Fitting a helical minibinder to a DUF4476 protein

A protein surface that mixes exposed hydrophobic side chains, charged groups and loop backbone poses a chemical problem. Covering its greasy parts is favorable, but each polar group stripped of water along the way needs a new partner. A 66-residue minibinder faced such a surface on a DUF4476 domain-containing protein from Flavobterium.

Target sequence: MKAIYIILVICLTKCSSQTKNNKLENELLKVKNQAFCDCYYEATKNESIKYKDGSSYVQIINLKEEYIFGNENYRKMISDWLKKDYKSYDLNNNLYMMKCLDFYNSKELEKFIDSIRKNEYRQ

Starting binder sequence: MKKKIVKKLRRKIRKLARKLLKELAKELIENGGDPSDFWIVYDLARNGEFQKAIALAKRLIAELKQ

Co-folded model of the target and the binder:
Amino acid sequence: MKAIYIILVICLTKCSSQTKNNKLENELLKVKNQAFCDCYYEATKNESIKYKDGSSYVQIINLKEEYIFGNENYRKMISDWLKKDYKSYDLNNNLYMMKCLDFYNSKELEKFIDSIRKNEYRQ
Amino acid sequence: MKKKIVKKLRRKIRKLARKLLKELAKELIENGGDPSDFWIVYDLARNGEFQKAIALAKRLIAELKQ
């Protein structure tokens, strides 16, 4: 293979790769934000609430990819995190926001996001 | 062979469910509909019950567009 063809192929792949990486990272941020909103929805959905938080509802409109629909690993990740015991000093208080903020910053969510990133690079 | 076709069809149905769920959300916001209708469809889609999510979303969208 001639050196000119190698240089041209490298340039084309770098340009396409850089554009795809920017789009992917923007989408992955939206998935991460959706995961926080879904965590809070799942934590609170059985509460008697006059005003439910609609963030999962509004945020889903902005997702372009279907990384979470029918994804058992996504659902299990959230359900497993919600099983963690967060104790309030005051029995009248819950800690759902703190629990889901910890989830947002967790290694478990980071690992899920990395798995999507890894699969996208292989394709 | 049938397993490959079923997997392909399930992927197409998942994409349709996502599309309709997003359309439902937009129609509910625009027409002042009840957000609880979104949550029912969203839970179905997240659980992988795509056919049920699609059927319900289509019905609700049609009702909102009357």

Every structure and every effect on binding described here was computed, and none was measured. Each candidate was made from the best design so far, called the reference, and compared with it. The first reference was the starting binder, which had no reliable placement on the target.

The first candidate, F38→I in the binder's second helix, left predicted binding about the same. Neither the aromatic nor the branched version could be positioned with confidence, so there were no contacts to compare. F38 stayed.

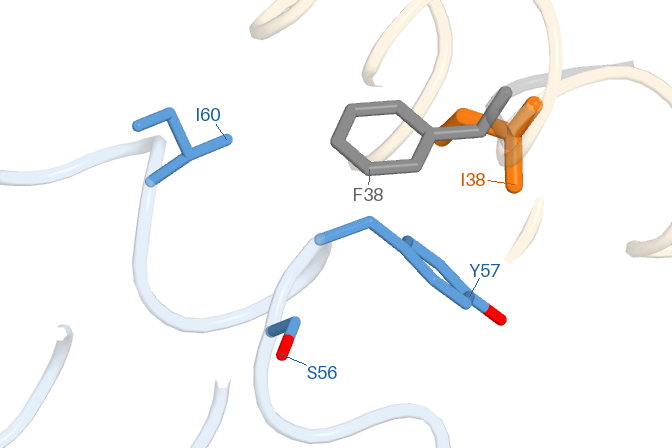
F38→I near target S56, Y57 and I60, with the old side chain gray, the new one orange and target residues blue. The close-ups each come from a single predicted structure, whose polar contacts are dashed; only those that persist from model to model count as bonds in the text.

L28→F, in the first helix, brought a predicted loss and was dropped. The binder's placement was uncertain with either the leucine or the larger ring, which left the result without a structural explanation.

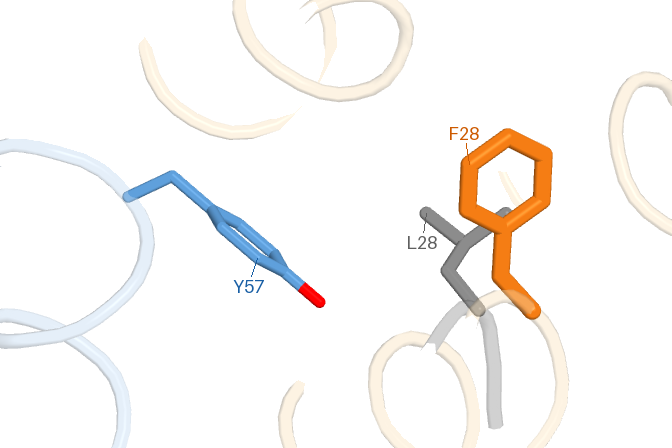
L28→F shown with target Y57.

With K22→T, also in the first helix, came a predicted gain. The binder now took up a defined position, with T22 against target I61. A short side chain bearing a methyl group may have suited that hydrophobic neighbor better than a long, charged one in this setting. This candidate became the reference.

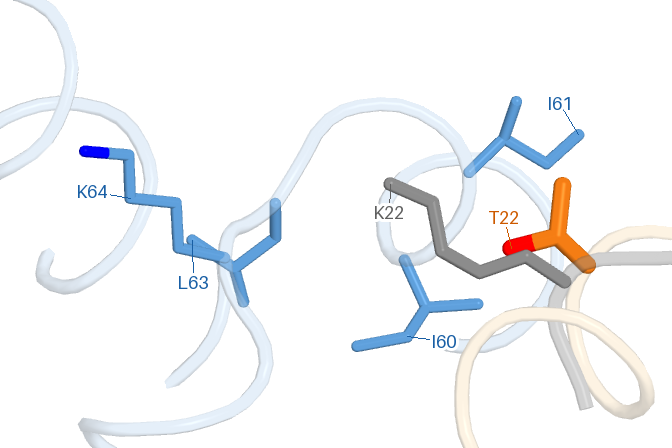
K22→T beside target I60, I61, L63 and K64.

A17→Y, earlier in the same helix, caused a large predicted loss. The alanine had only grazed target F69, and with tyrosine the binder no longer settled into a clear position. Such a light contact need not have meant that there was room for a ring.

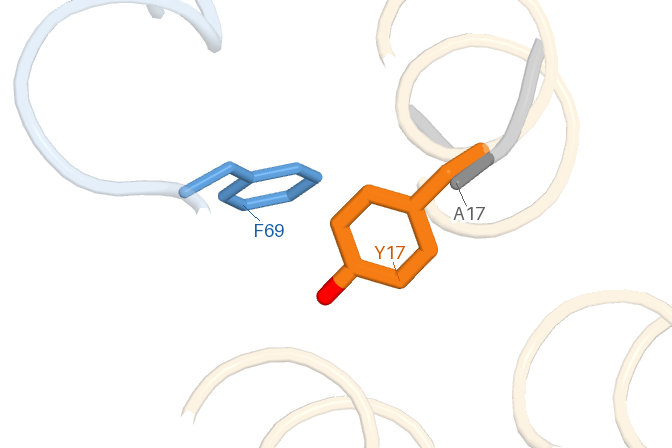
A17→Y near target F69, with the variant laid onto the earlier design's pose.

For A17→R the predicted loss was also large, and the placement again became uncertain. Since an aromatic and a charged replacement fared alike, their bulk was the likeliest shared cause. The reference kept A17.

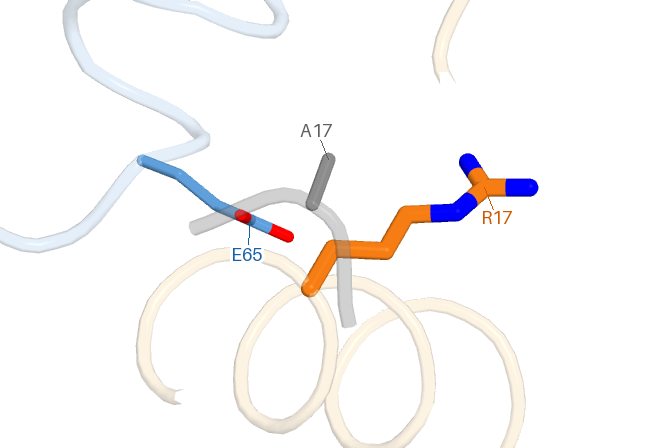
A17→R shown with target E65.

In the third helix, F50→Y gave a predicted loss. Phenylalanine had rested against target F69 and G70, whereas tyrosine hydrogen-bonded to the backbone of F69. A hydroxyl must shed water to make such a bond, and the exchange apparently did not repay the lost packing. F50 was retained.

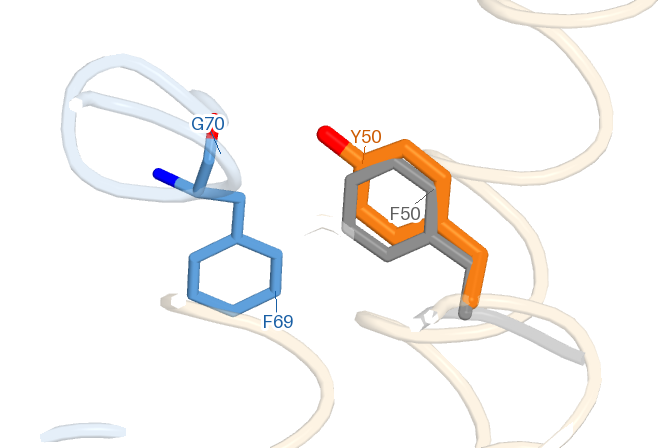
F50→Y beside target F69 and G70.

R18→H, in the first helix, produced a predicted gain. Arginine had hydrogen-bonded to the backbone of target I60, I61 and L63 while lying against I61, E65 and F69. Histidine kept these contacts except those with I61, and elsewhere binder F38 came to touch target S56. The compact ring may have satisfied the backbone with less flexibility to surrender. H18 joined T22 in the reference.

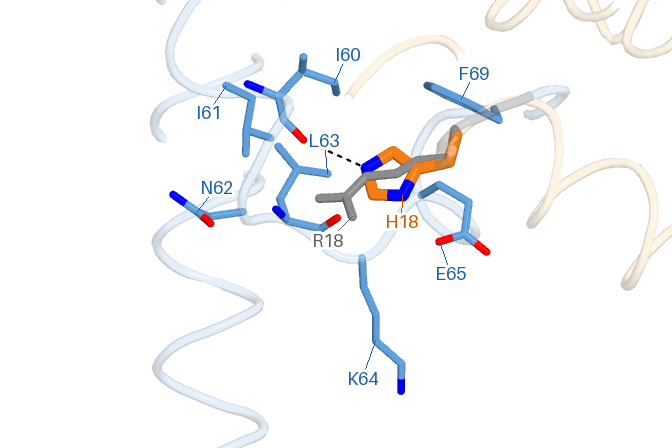
R18→H among target residues I60 to E65 and F69.

H18→K made no appreciable difference to the prediction. Lysine preserved histidine's contacts, added packing against target I60 and restored the bond to the I61 backbone. Either hydrogen-bond donor seemed able to serve here, and H18 remained.

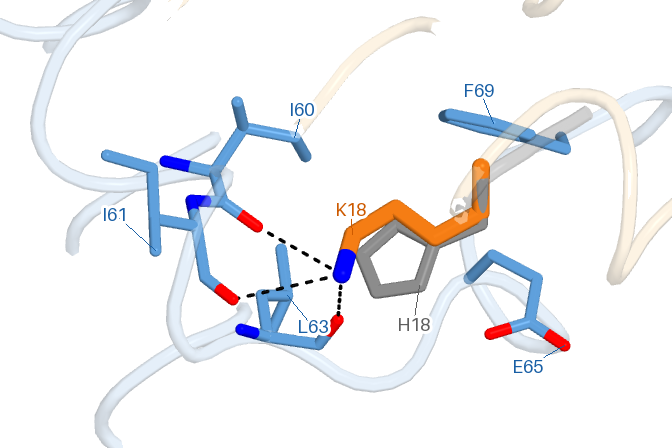
H18→K with target I60, I61, L63, E65 and F69.

F38→L came out about level with the reference. Phenylalanine had covered target S56, Y57 and I60, while leucine reached only Y57. Binder L21, K26 and I29 also lost their respective contacts with target F69, I61 and Y57. The contacts did not explain why this sparser interface did as well, and the mutation was not kept.

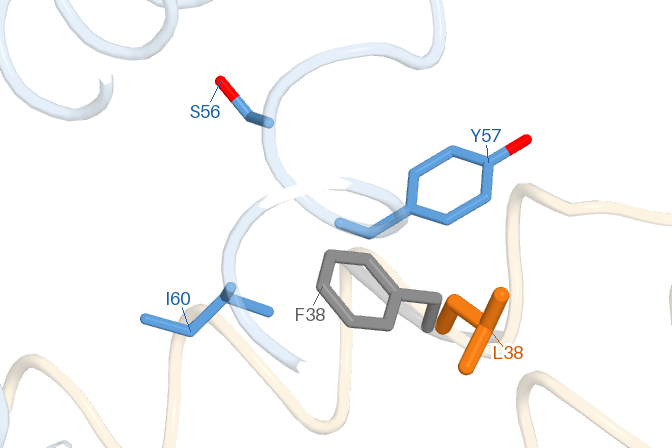
F38→L facing target S56, Y57 and I60.

The combination T22→M + Y42→L + G48→Q led to a large predicted loss and was discarded. In the reference, binder T22 had touched target I61, and loop residue G48 had brushed target G70. Binder Y42, in the second helix, had hydrogen-bonded to target Q34 and D38 and lain against D38, I60 and F69. The candidate could not be placed reliably. Removing the tyrosine was a plausible cause, but its effect could not be separated from those of the other mutations.

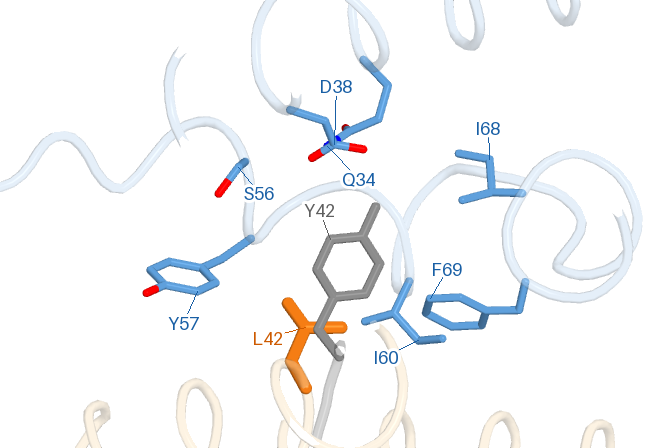
Y42→L with target Q34, D38, S56, Y57, I60, I68 and F69.

A45→L, in the second helix, resulted in a large predicted loss. Like alanine, leucine contacted target F69 and made a main-chain hydrogen bond to the backbone of G70. New contacts even appeared, from binder R14, H18 and L21 to the target's F69 backbone, L63 and I60 respectively. These did not explain the loss, though crowding was plausible where the backbones ran so close. A45 stayed.

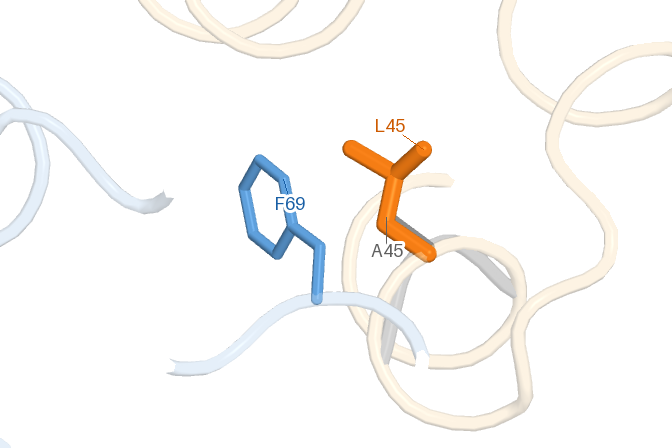
A45→L next to target F69.

A predicted loss followed F38→Y. Tyrosine still lay against target Y57 and I60 and added a hydrogen bond to the Y57 backbone, but gave up contact with S56. As at binder position 50, a hydroxyl may have cost more to desolvate than its bond returned. The reference was unchanged.

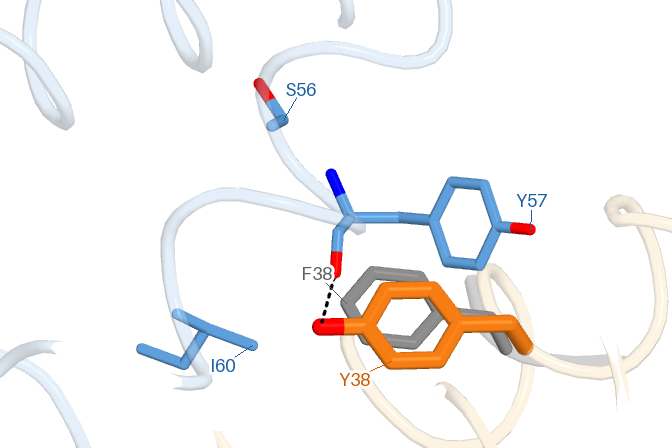
F38→Y beside target S56, Y57 and I60.

F38→I, now made alongside T22 and H18, yielded a large predicted gain and was carried forward. Isoleucine itself touched only target Y57, but its neighbors adjusted. Binder I29 shifted from target Y57 to V58, binder W39 reached target G54, and binder Y42 reached target S56. Meanwhile binder R46 lost its packing against target R75, and binder N47 its hydrogen bond to that residue.

Leucine had brought no such benefit, so isoleucine's shape, branched next to the backbone, probably mattered more than its size. The same mutation had been neutral in the starting binder, perhaps because there had been no settled interface to refine.

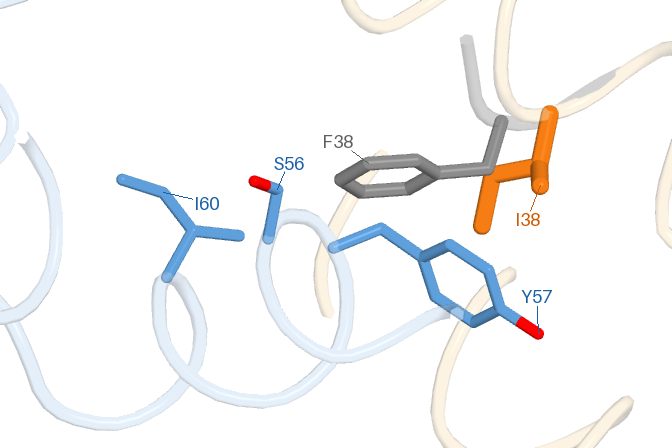
F38→I with target S56, Y57 and I60.

The reversal T22→K incurred a large predicted loss. Lysine contacted target I61 as threonine had, and binder H18 gained a hydrogen bond to target E65, so the contacts offered no clear cause. Possibly the lysine's charge lacked a partner in this arrangement. T22 was kept.

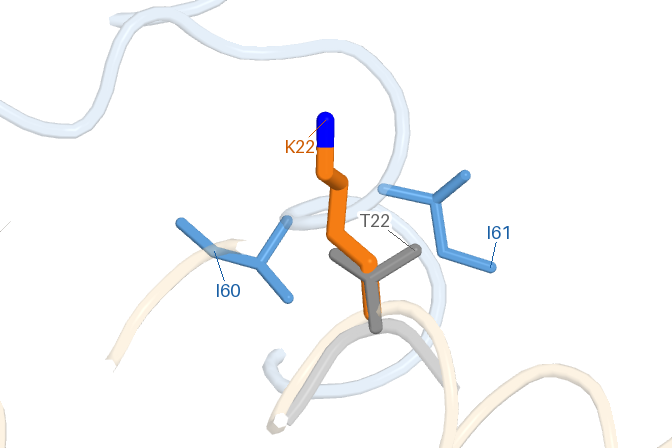
T22→K beside target I60 and I61.

H18→Y registered a predicted loss and was set aside. Tyrosine retained histidine's contacts, added a bond to the backbone of target I61 and pressed against I60 and I61. A large, rigid ring may have been harder to accommodate than histidine or flexible lysine, although the contacts showed no defect.

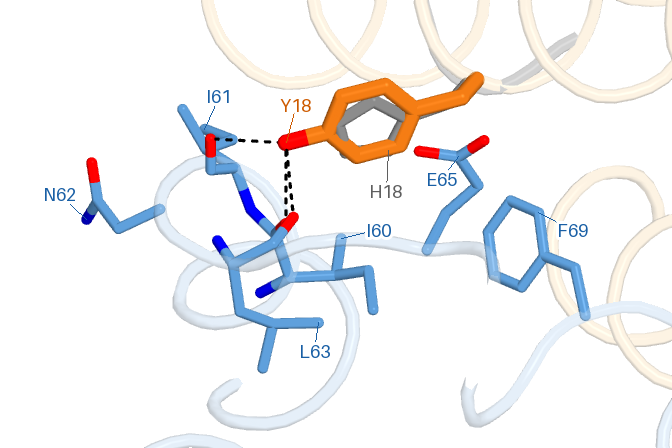
H18→Y among target I60 to L63, E65 and F69.

Together, the first-helix mutations H18→R + T22→K + A25→I gave a predicted gain. Binder R18 left the backbone of target I60 and L63, lay along E65, E66 and F69, and hydrogen-bonded to the F69 backbone. Binder K22 took over the bond to target L63, ran alongside I60, I61 and E65, and formed a salt bridge with E65. Where binder A25 had rested on target I61, I25 made only light contact with Y57, I61 and F69.

Elsewhere, binder I29 and Y42 gained contact with target Y57, and binder W39 bonded to the backbone of target D53. Binder R14 lost its contacts with target E65 and E66, including a salt bridge to E65. Lysine at position 22, unfavorable alone, now had partners for its charge, which could explain the difference, but no single mutation could be credited. All three entered the reference.

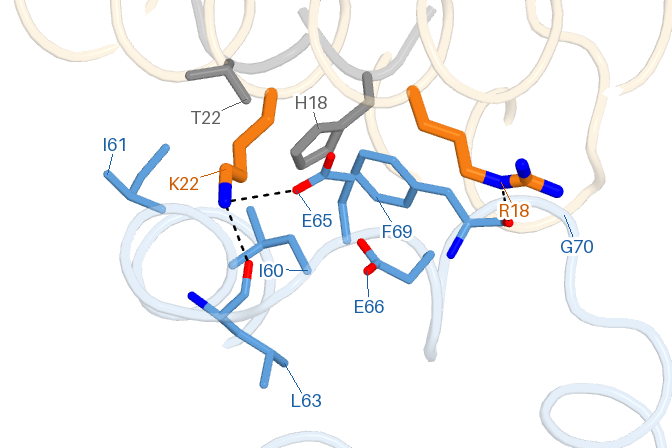
H18→R + T22→K with target I60, I61, L63, E65, E66, F69 and G70, the old binder laid onto the new pose.

A45→V carried a large predicted loss. Valine maintained the contact with target F69 and the backbone bond to G70, but binder L21 and Y42 came away from F69, and binder K22 from target I60. Taken with the leucine result, this suggested that even modest bulk here disturbed the surrounding fit. Alanine remained.

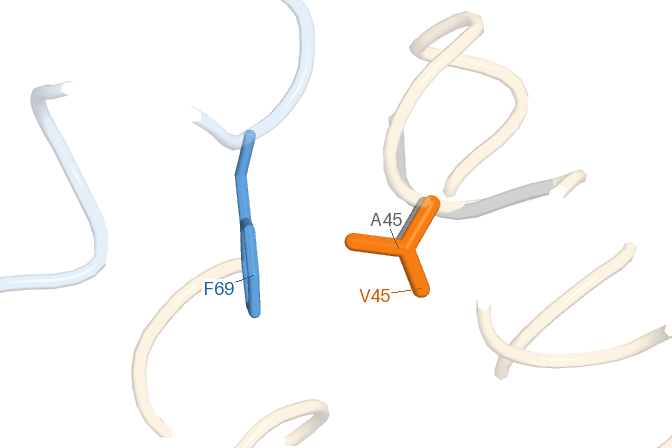
A45→V next to target F69.

With Y42→S, the prediction was a large loss. Tyrosine had hydrogen-bonded to target Q34 and D38 while spanning D38, S56, Y57, I60 and F69, whereas serine merely skimmed S56 and Y57. Among the surrounding shifts, binder R46 gained contact with target Y41 but lost its salt bridge to target E42. Serine's hydroxyl presumably lacked the reach, and nothing replaced the ring's surface. Y42 stayed.

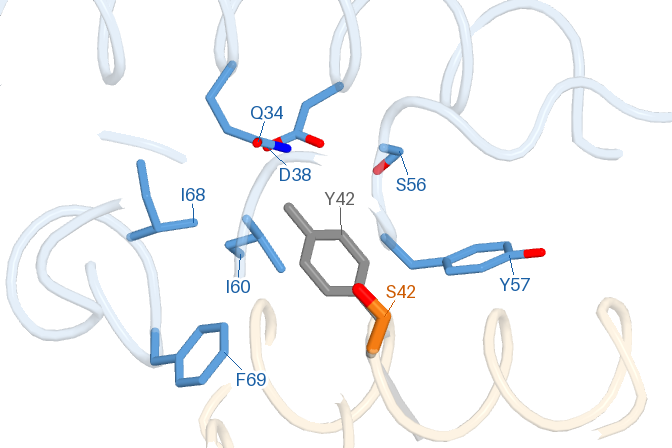
Y42→S among target Q34, D38, S56, Y57, I60, I68 and F69.

F50→V showed a predicted loss and was not adopted. Valine made no lasting contact where phenylalanine had covered target F69 and G70, and binder R18 lost its packing against target E65 and E66. Read alongside the tyrosine result, this suggested that the position needed both reach and a nonpolar tip.

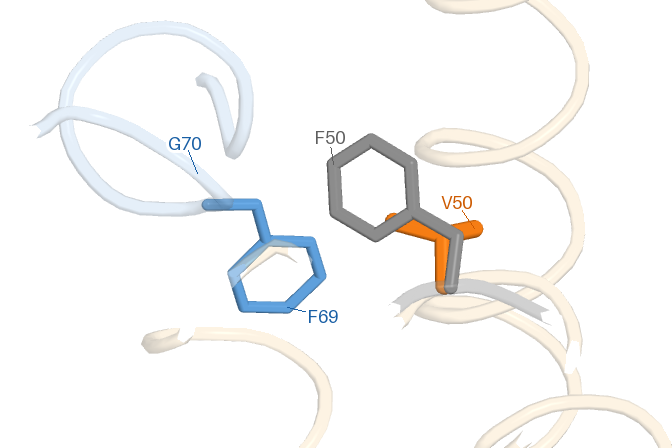
F50→V near target F69 and G70.

The best design overall was the candidate produced by H18→R + T22→K + A25→I, which had a confidently modelled interface and a large predicted gain over the start. Because positions 18 and 22 had returned to their original residues, it differed from the starting binder only by A25→I + F38→I.

Final binder sequence: MKKKIVKKLRRKIRKLARKLLKELIKELIENGGDPSDIWIVYDLARNGEFQKAIALAKRLIAELKQ

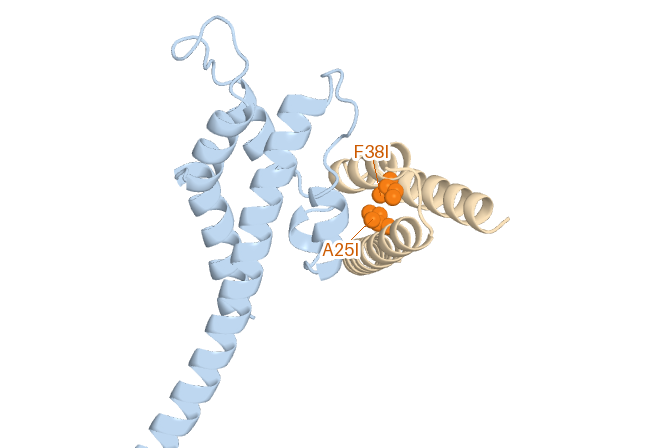
The whole final complex, with the target pale blue, the binder pale orange and the side chains that differ from the start as orange spheres.

The predictions favored a binder that covered the target's Y57, I60, I61 and F69 while pairing the polar groups around them. In the binder's second helix, that meant isoleucine at 38 against target Y57, tyrosine at 42 for both packing and hydrogen bonds to target Q34 and D38, and a small alanine at 45, where the backbone met target G70. Phenylalanine at binder position 50 covered target F69 and G70 from the third helix.

In the first helix, the predictions favored hydrogen-bond donors facing the target's exposed backbone: either H18 supported by T22 or, better, R18 and K22 accompanied by I25, with the lysine paired to target E65. Binder L21, K26, I29 and W39 added packing, and R46 formed salt bridges with target D38 and E42, though these positions were never varied. The predictions disfavored bulk at 17 and 45, tyrosine at 18, 38 and 50, and short side chains at 42 and 50, and they did not consistently reward extra contacts.